Researcher: The target is Topoisomerase I damage affected protein 2, from Wallemia.

Target sequence: MEEAQQENETINAREKFDVEKLRPIMRRVLNAELTNASYEDLDKESTTRIAHKIKQAMLELSPSDYKYIVLVNASKNNNQGGRVDASMHWEMDADTFVQDIYQSDLLICSSIAFAIRL

Starting minibinder sequence: PRRRRFKLNGLVVETVENDRGNITEITLYVLYRGATSDEDYAIVTINIEKPPGATAEDVSTVDVEQ

Here is the predicted structure of the unmutated complex.
Amino acid sequence: MEEAQQENETINAREKFDVEKLRPIMRRVLNAELTNASYEDLDKESTTRIAHKIKQAMLELSPSDYKYIVLVNASKNNNQGGRVDASMHWEMDADTFVQDIYQSDLLICSSIAFAIRL
Amino acid sequence: PRRRRFKLNGLVVETVENDRGNITEITLYVLYRGATSDEDYAIVTINIEKPPGATAEDVSTVDVEQ
């Protein structure tokens, strides 16, 4: 467990939202909500629940001075593939995002979480 | 392509749909705290690229916390 220690102090010193803590939470939410889901189970309530859970996790990690925005986009998987890219004009010292994509034979769900410091 | 613009919890959101009904672009305009109409916005553009044959019916949610 020697090399895990040298990473944590630099991240915490920057006053940015800690995307590395959020990333595994996002993966866990997507897996929990979408494992064994079919496309017919995907509706606005489903993507809203995913977005809400990710947003709540962000609030728990850093409860003040950020506007949190979570986008969730889900579609049927017809073996077509896809890509979700973001470009930003913002405050790079403070603003950040995390992206994760869930994919099964049945569906593709992309989640992007933004933390914008007010 | 269809472009739509709406407001969500103080956030201006724009979307672009292709001819198949898929959203291919989302732009978010985020007003910083204390900003006036003349202040800088954070602008986030999200591009969703789908190969030919993608379904026309995506489901999307944008959730915002102040």

Every structure and effect on binding discussed here comes from computation rather than experiment.

Does R33L+I43T+S60D hurt the binder's predicted binding?

Modeller: Yes, it hurts predicted binding, so the starting design remains the parent sequence. There, binder R33 forms a salt bridge with target D65, I43 pairs backbones with target H89, and S60 hydrogen-bonds to target K44 and N73. The variant cannot be placed reliably on the target, and no single substitution can be blamed.

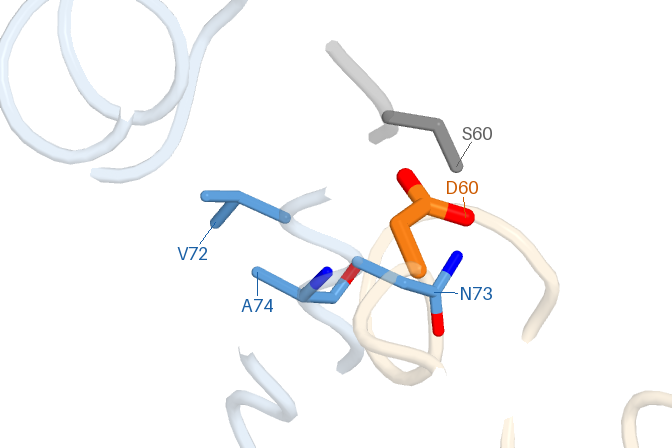
S60D, laid onto the parent's pose, near target V72, N73 and A74, with the old side chain gray, the new one orange and target residues blue. Dashes in these pictures mark polar contacts in a single prediction; some don't hold up in repeat predictions, and the text doesn't count them.

Researcher: Should R33K go into the affinity-maturation round?

Modeller: No; it is predicted to undermine binding. Besides its salt bridge, binder R33 rests against target L118. Lysine keeps the charge, so arginine's reach or broad hydrogen-bonding head may matter, although the new contacts are uncertain.

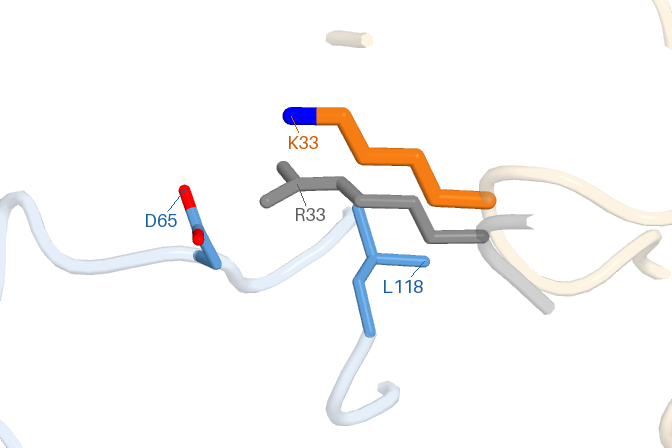
R33K beside target D65 and L118.

Researcher: Will V59I+T61Q let the modelled binder engage the target more strongly?

Modeller: No, less strongly, by the prediction. Binder V59 touches target D43 and T47, while T61 hydrogen-bonds to the target helix at T47 and T48. Larger side chains may crowd that helix, but there is no dependable structure to confirm it.

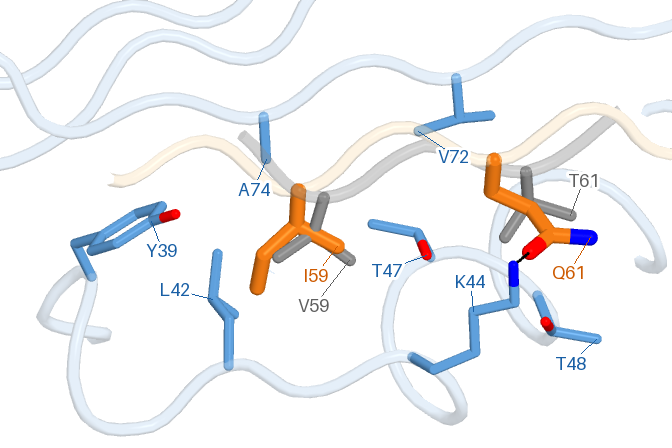
V59I+T61Q among target Y39, T47, T48, V72 and A74.

Researcher: Does I46F+E57K+D63E reduce the binder's computed affinity for the target?

Modeller: Yes, computed affinity falls. In the parent sequence, I46 meets target F114, the E57 backbone bonds to target Y39, and D63 forms a salt bridge with target K55. The design adds a ring, reverses a charge and lengthens an acid all at once, and its uncertain placement leaves the cause open.

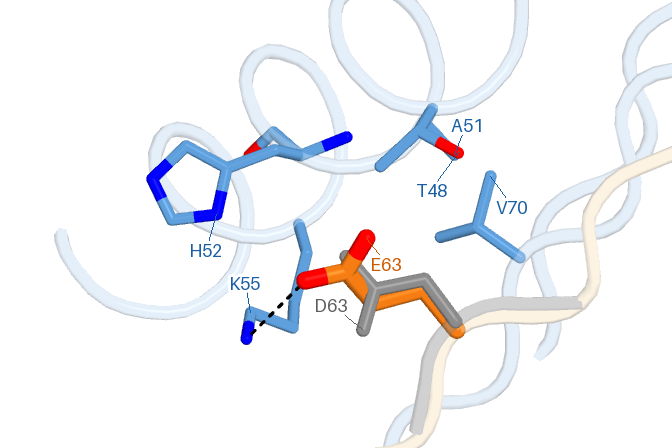
D63E near target A51, K55 and V70.

Researcher: Does E49R+V64E+Q66A hurt modelled binding?

Modeller: No, predicted binding is essentially unchanged, and the parent sequence stays. Binder position 49 trades a salt bridge with target R83 for one with D85, but now holds a positive charge near R83. Binder position 64 leaves target K67 and I69 for L59 and a salt bridge with K55, while binder A66 gains backbone bonds to target D65 and Y66. The binder's last strand appears to slide, with gains and losses perhaps cancelling.

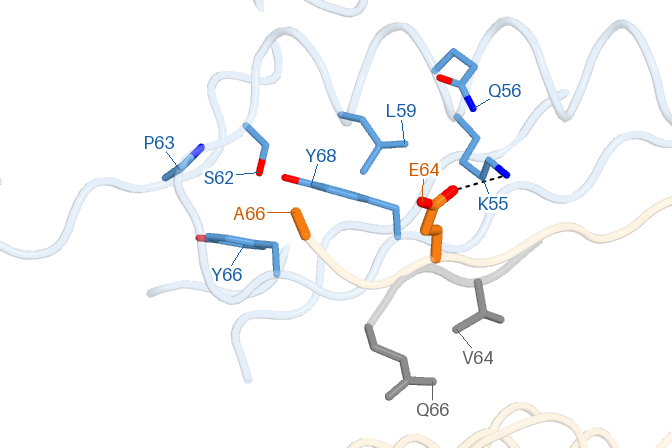
V64E+Q66A near target K55, L59, Y66 and Y68, with the old binder laid onto the new pose.

Researcher: Should T45K+K50V+T61V go into the maturation round?

Modeller: No; it is expected to weaken binding. Binder T45 pairs backbones with target S87, and K50 hydrogen-bonds to target S75. Valine at binder position 61 keeps threonine's shape but lacks the hydroxyl that suits target T47 and T48. Lost polar contacts are plausible, though the variant's bound arrangement is unresolved.

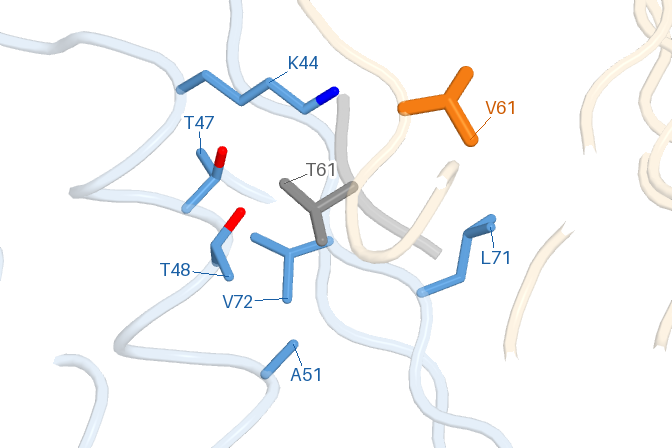
T61V beside target T47, T48, A51 and V72.

Researcher: Is V44W+S60D+V62W predicted to make the binder engage more strongly?

Modeller: No, predicted engagement is weaker. Binder V44 nestles among target M88, W90 and F114, and V62 lies against target L71. Tryptophans may be too bulky there, but no trustworthy placement emerges. S60D also appears in an earlier unfavorable design and could contribute.

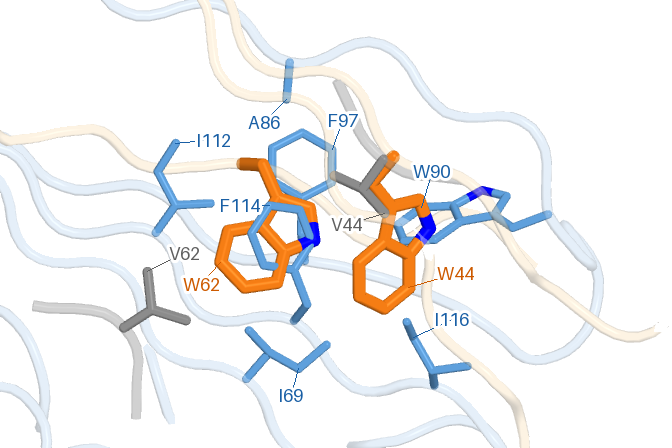
V44W+V62W, laid onto the parent's pose, near target I69, W90, F114 and I116.

Researcher: Does N47R+V62I reduce predicted affinity?

Modeller: No, it raises predicted affinity and becomes the parent sequence. Binder position 47 keeps its backbone bond to target D85, and position 62 stays against target L71. Arginine might complement the nearby acid, and isoleucine offers more nonpolar surface, but the unchanged contacts do not explain the gain.

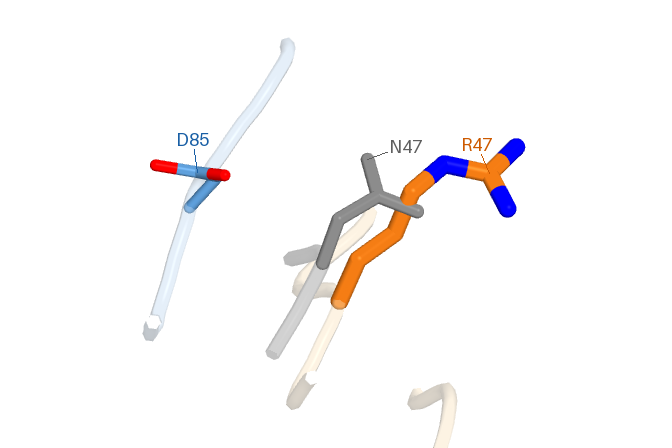
N47R beside target D85.

Researcher: Does T61H hurt binding in the prediction?

Modeller: Yes, modelled binding suffers. Binder T61 hydrogen-bonds to target T47 and T48 and touches A51. Histidine keeps a bond to target T48 and the backbone pairing with V72, but loses the A51 contact and the bonds to T47 and the T48 backbone. A small hydroxyl-bearing residue seems to fit this arrangement better.

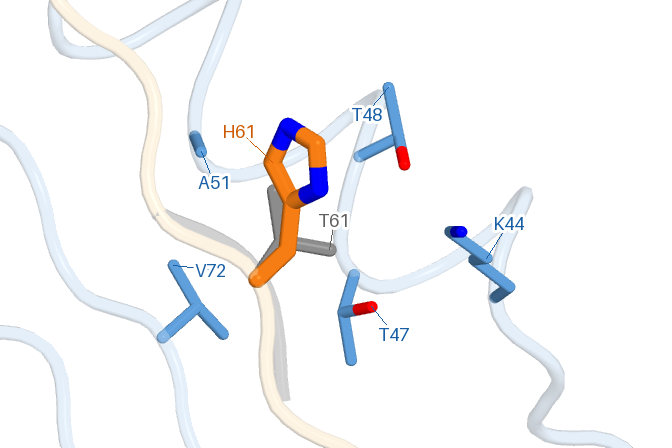
T61H near target T47, T48, A51 and V72.

Researcher: Should V44I be included in affinity maturation?

Modeller: Yes; it is predicted to boost binding and joins the parent sequence. Like valine, binder I44 contacts target M88, W90 and F114. One extra carbon probably fills this hydrophobic patch more snugly, without the bulk of the earlier tryptophan. As the only substitution, it earns the credit.

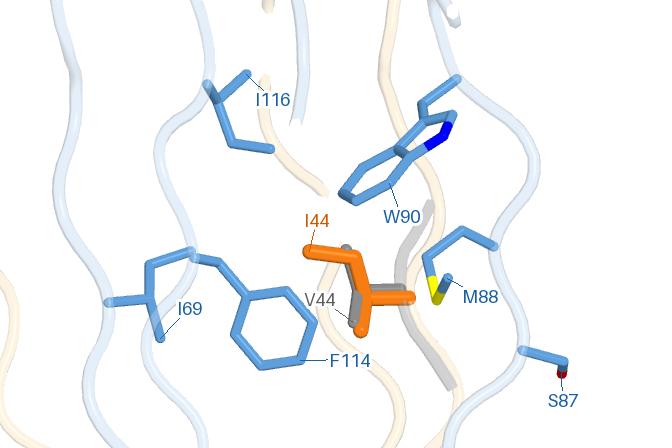
V44I among target M88, W90, F114 and I116.

Researcher: Will L11V+R47N+I62V strengthen the computed engagement?

Modeller: Yes, computed engagement is stronger, making this the parent sequence. Binder V11 still touches target K67 and I69, and N47 keeps the backbone bond to target D85, while V62 only grazes target L71. These contacts offer no clear explanation. Two substitutions reverse an earlier favorable pair, so that pair is dispensable here, but L11V is not assessed alone.

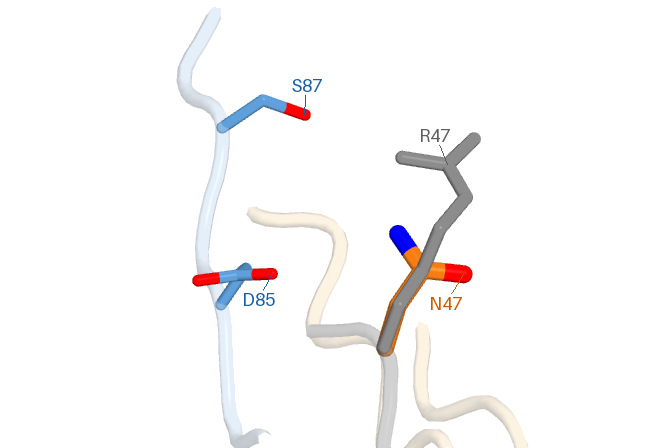
R47N beside target D85 and S87.

Researcher: Does K50T+P51T lower the expected affinity?

Modeller: No, expected affinity stays about the same, and the parent sequence is kept. Binder position 50 loses its hydrogen bond to target S75, and position 51 largely withdraws from target Q80 and G81. Binder E49 gains a salt bridge with target R83, which may compensate, or those loop contacts may contribute little.

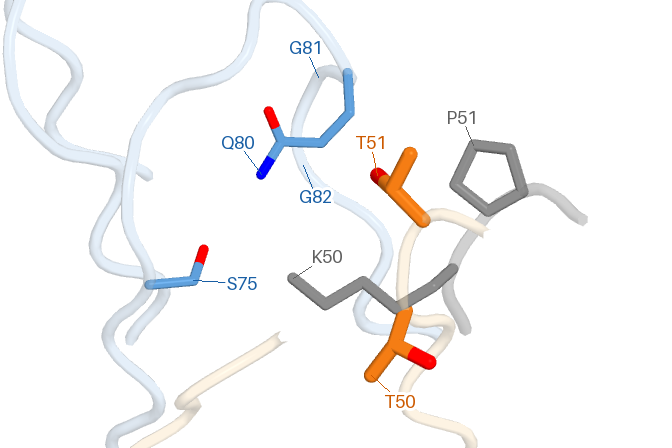
K50T+P51T near target S75, Q80, G81 and G82.

Researcher: Does K50P+D63L hurt predicted binding?

Modeller: No, it helps in the prediction, and both substitutions enter the parent sequence. Binder P50 gives up the bond to target S75. Binder position 63 abandons its salt bridge with target K55 and backbone pairing with V70, and instead lays leucine against target I69 and L71.

Neighboring side chains in a strand point opposite ways, and this strand appears to shift by one residue. Binder V62 now faces target T47 and T48, as T61 did, while binder V64 pairs with target V70. Covering the hydrophobic sheet with leucine may favor that register, though proline's share cannot be separated.

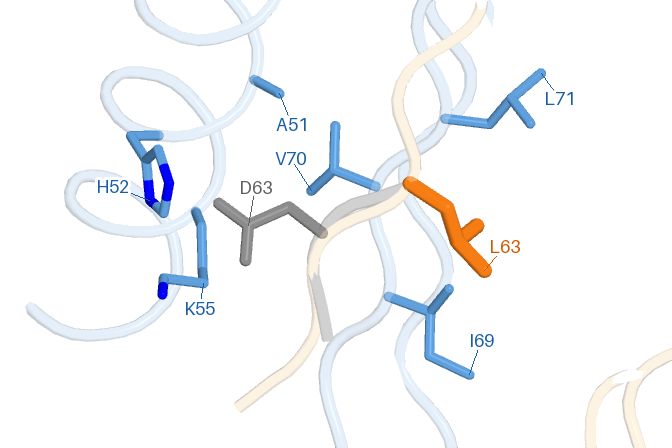
D63L with target K55, I69, V70 and L71.

Researcher: Should N9W+D58Y go into the affinity-maturation round?

Modeller: No; it is predicted to undermine binding severely. Binder W9 retains the backbone bond to target K67, and Y58 settles against target N73 and S75, where aspartate made little contact. However, binder V59 and S60 lose their backbone bonds to target Y39, and V11 loses target I69. Accommodating the rings may cost more than their contacts repay.

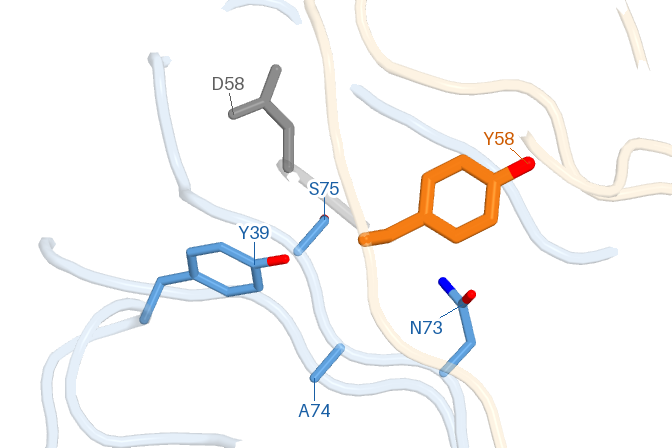
D58Y near target Y39, N73, A74 and S75, with the old binder laid onto the new pose.

Researcher: Will V64I let the modelled binder hold the target more strongly?

Modeller: No, less strongly, as modelled. Binder V64 fits against target A51, H52 and K55 and pairs backbones with V70. Isoleucine loses these contacts and touches target I69 instead. The space beside the helix may be too tight for the same extra carbon that is welcome at binder position 44.

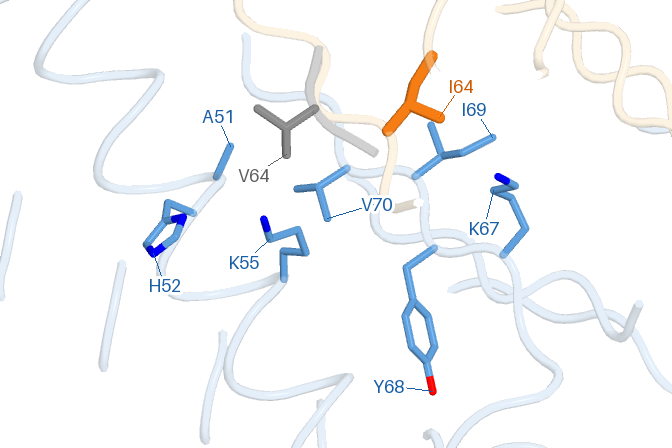
V64I among target A51, H52, K55, I69 and V70.

Researcher: Does V30D+I48L+D58M reduce computed affinity?

Modeller: Yes, computed affinity drops sharply. Binder V30 lies against target K67 and I116, whereas aspartate hardly reaches K67 and loses I116. Binder L48 keeps target V84 and adds N73, and the M58 backbone bonds to target Y39. Putting a charge into a nonpolar contact is a likely culprit, though it is not isolated.

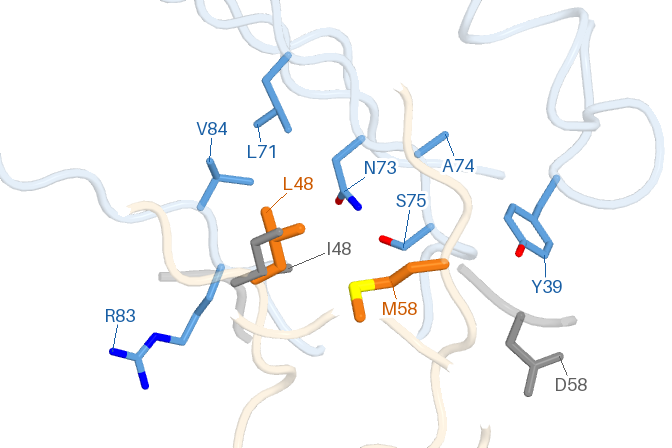
I48L+D58M near target Y39, N73 and V84.

Researcher: Is L28K+E57I expected to hurt binding?

Modeller: Yes, it hurts predicted binding badly. Binder position 28 still touches target I69, and position 57 keeps its backbone bond to target Y39. But binder N9 loses its bond to target K67, and V11 loses target K67 and I69. Lysine's charge may unsettle this hydrophobic cluster, although E57I could also matter.

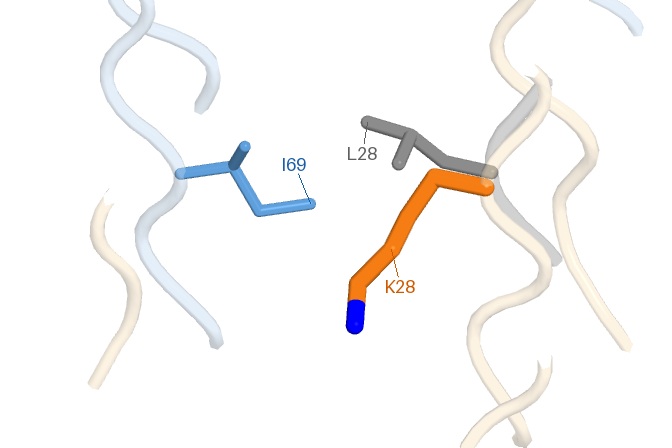
L28K beside target I69.

Researcher: Does D58L+T61H+V62S belong in the maturation round?

Modeller: No; modelled binding is far weaker. Binder position 61 loses its hydrogen bond to target N73, position 62 loses target T47, T48 and the backbone pairing with V72, and binder position 58 remains peripheral. The binder also shifts on the target. Serine favors strands less than valine does, which might loosen this segment, but the substitutions' effects are entangled.

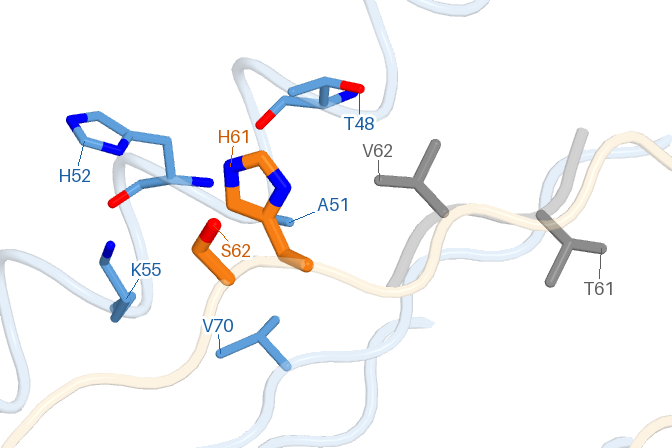
T61H+V62S near target T48, A51, K55 and V70, with the old binder laid onto the new pose.

Researcher: Will Y41Q+V62E+E65I give stronger predicted engagement?

Modeller: Yes, it is predicted to engage more strongly, and all three are kept. Binder E62 preserves valine's contacts with target T47, T48 and V72 and adds a hydrogen bond to T48. Binder I65 stays on target I69 while giving up glutamate's salt bridge with K67, and binder position 41 still only brushes target H89. The added bond and a more nonpolar partner for target I69 could both contribute.

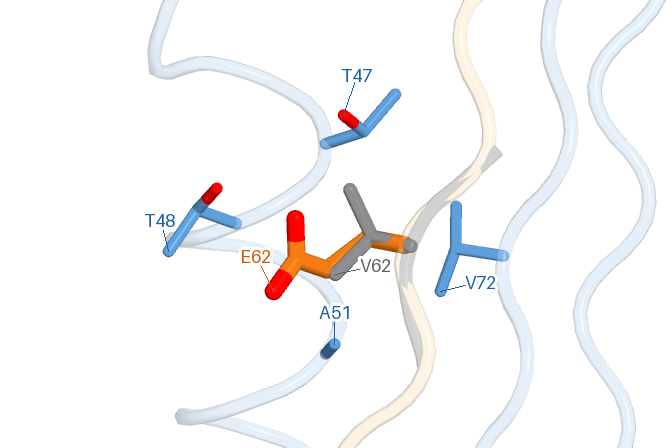
V62E beside target T47, T48, A51 and V72.

Researcher: Which design is best overall?

Modeller: That last one, whose predicted binding is far better than the starting design's. It carries L11V+Y41Q+V44I+K50P+V62E+D63L+E65I.

Its sequence is: PRRRRFKLNGVVVETVENDRGNITEITLYVLYRGATSDEDQAIITINIEPPPGATAEDVSTELVIQ

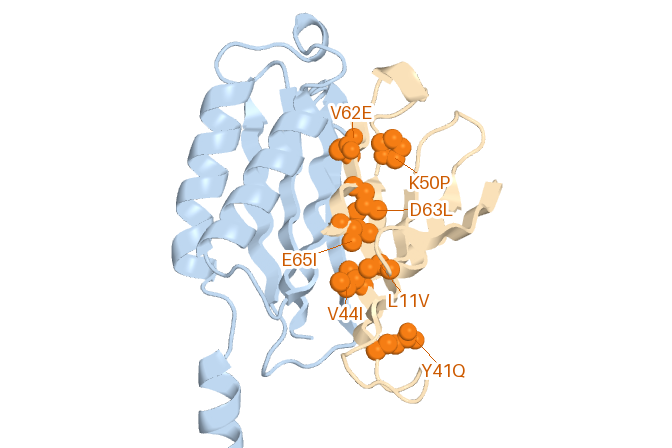
The whole final complex, with the target pale blue, the binder pale orange and side chains that differ from the start as orange spheres.

Researcher: What does this target want from a binder?

Modeller: The predictions favor backbone pairing along two target strands: binder residues 43 to 49 run beside target H89 to G82, and binder S60, E62, V64 and Q66 pair with target A74, V72, V70 and Y68.

Across the sheet, they favor medium-sized aliphatic side chains. Binder I44, the clearest individual gain, meets target M88, W90, F114 and I116. Binder L28 and I65 cover target I69, I46 and L63 cover target L71, and V30 meets target K67 and I116. Beside the target helix, the best design has a compact valine at binder position 64 and a glutamate at 62 that hydrogen-bonds to target T48. At the edge, binder Y32 bonds to target E91 and D95, and arginine is preferred over lysine at binder position 33, opposite target D65.

The predictions argue against enlarging binder V64 or placing histidine at 61. Less certainly, because the substitutions come in groups, they disfavor charges at binder positions 28 and 30, serine at 62, and large aromatic rings at 9, 44, 58 and 62. Several salt bridges prove expendable, while all the steepest predicted losses involve disturbed packing around target I69.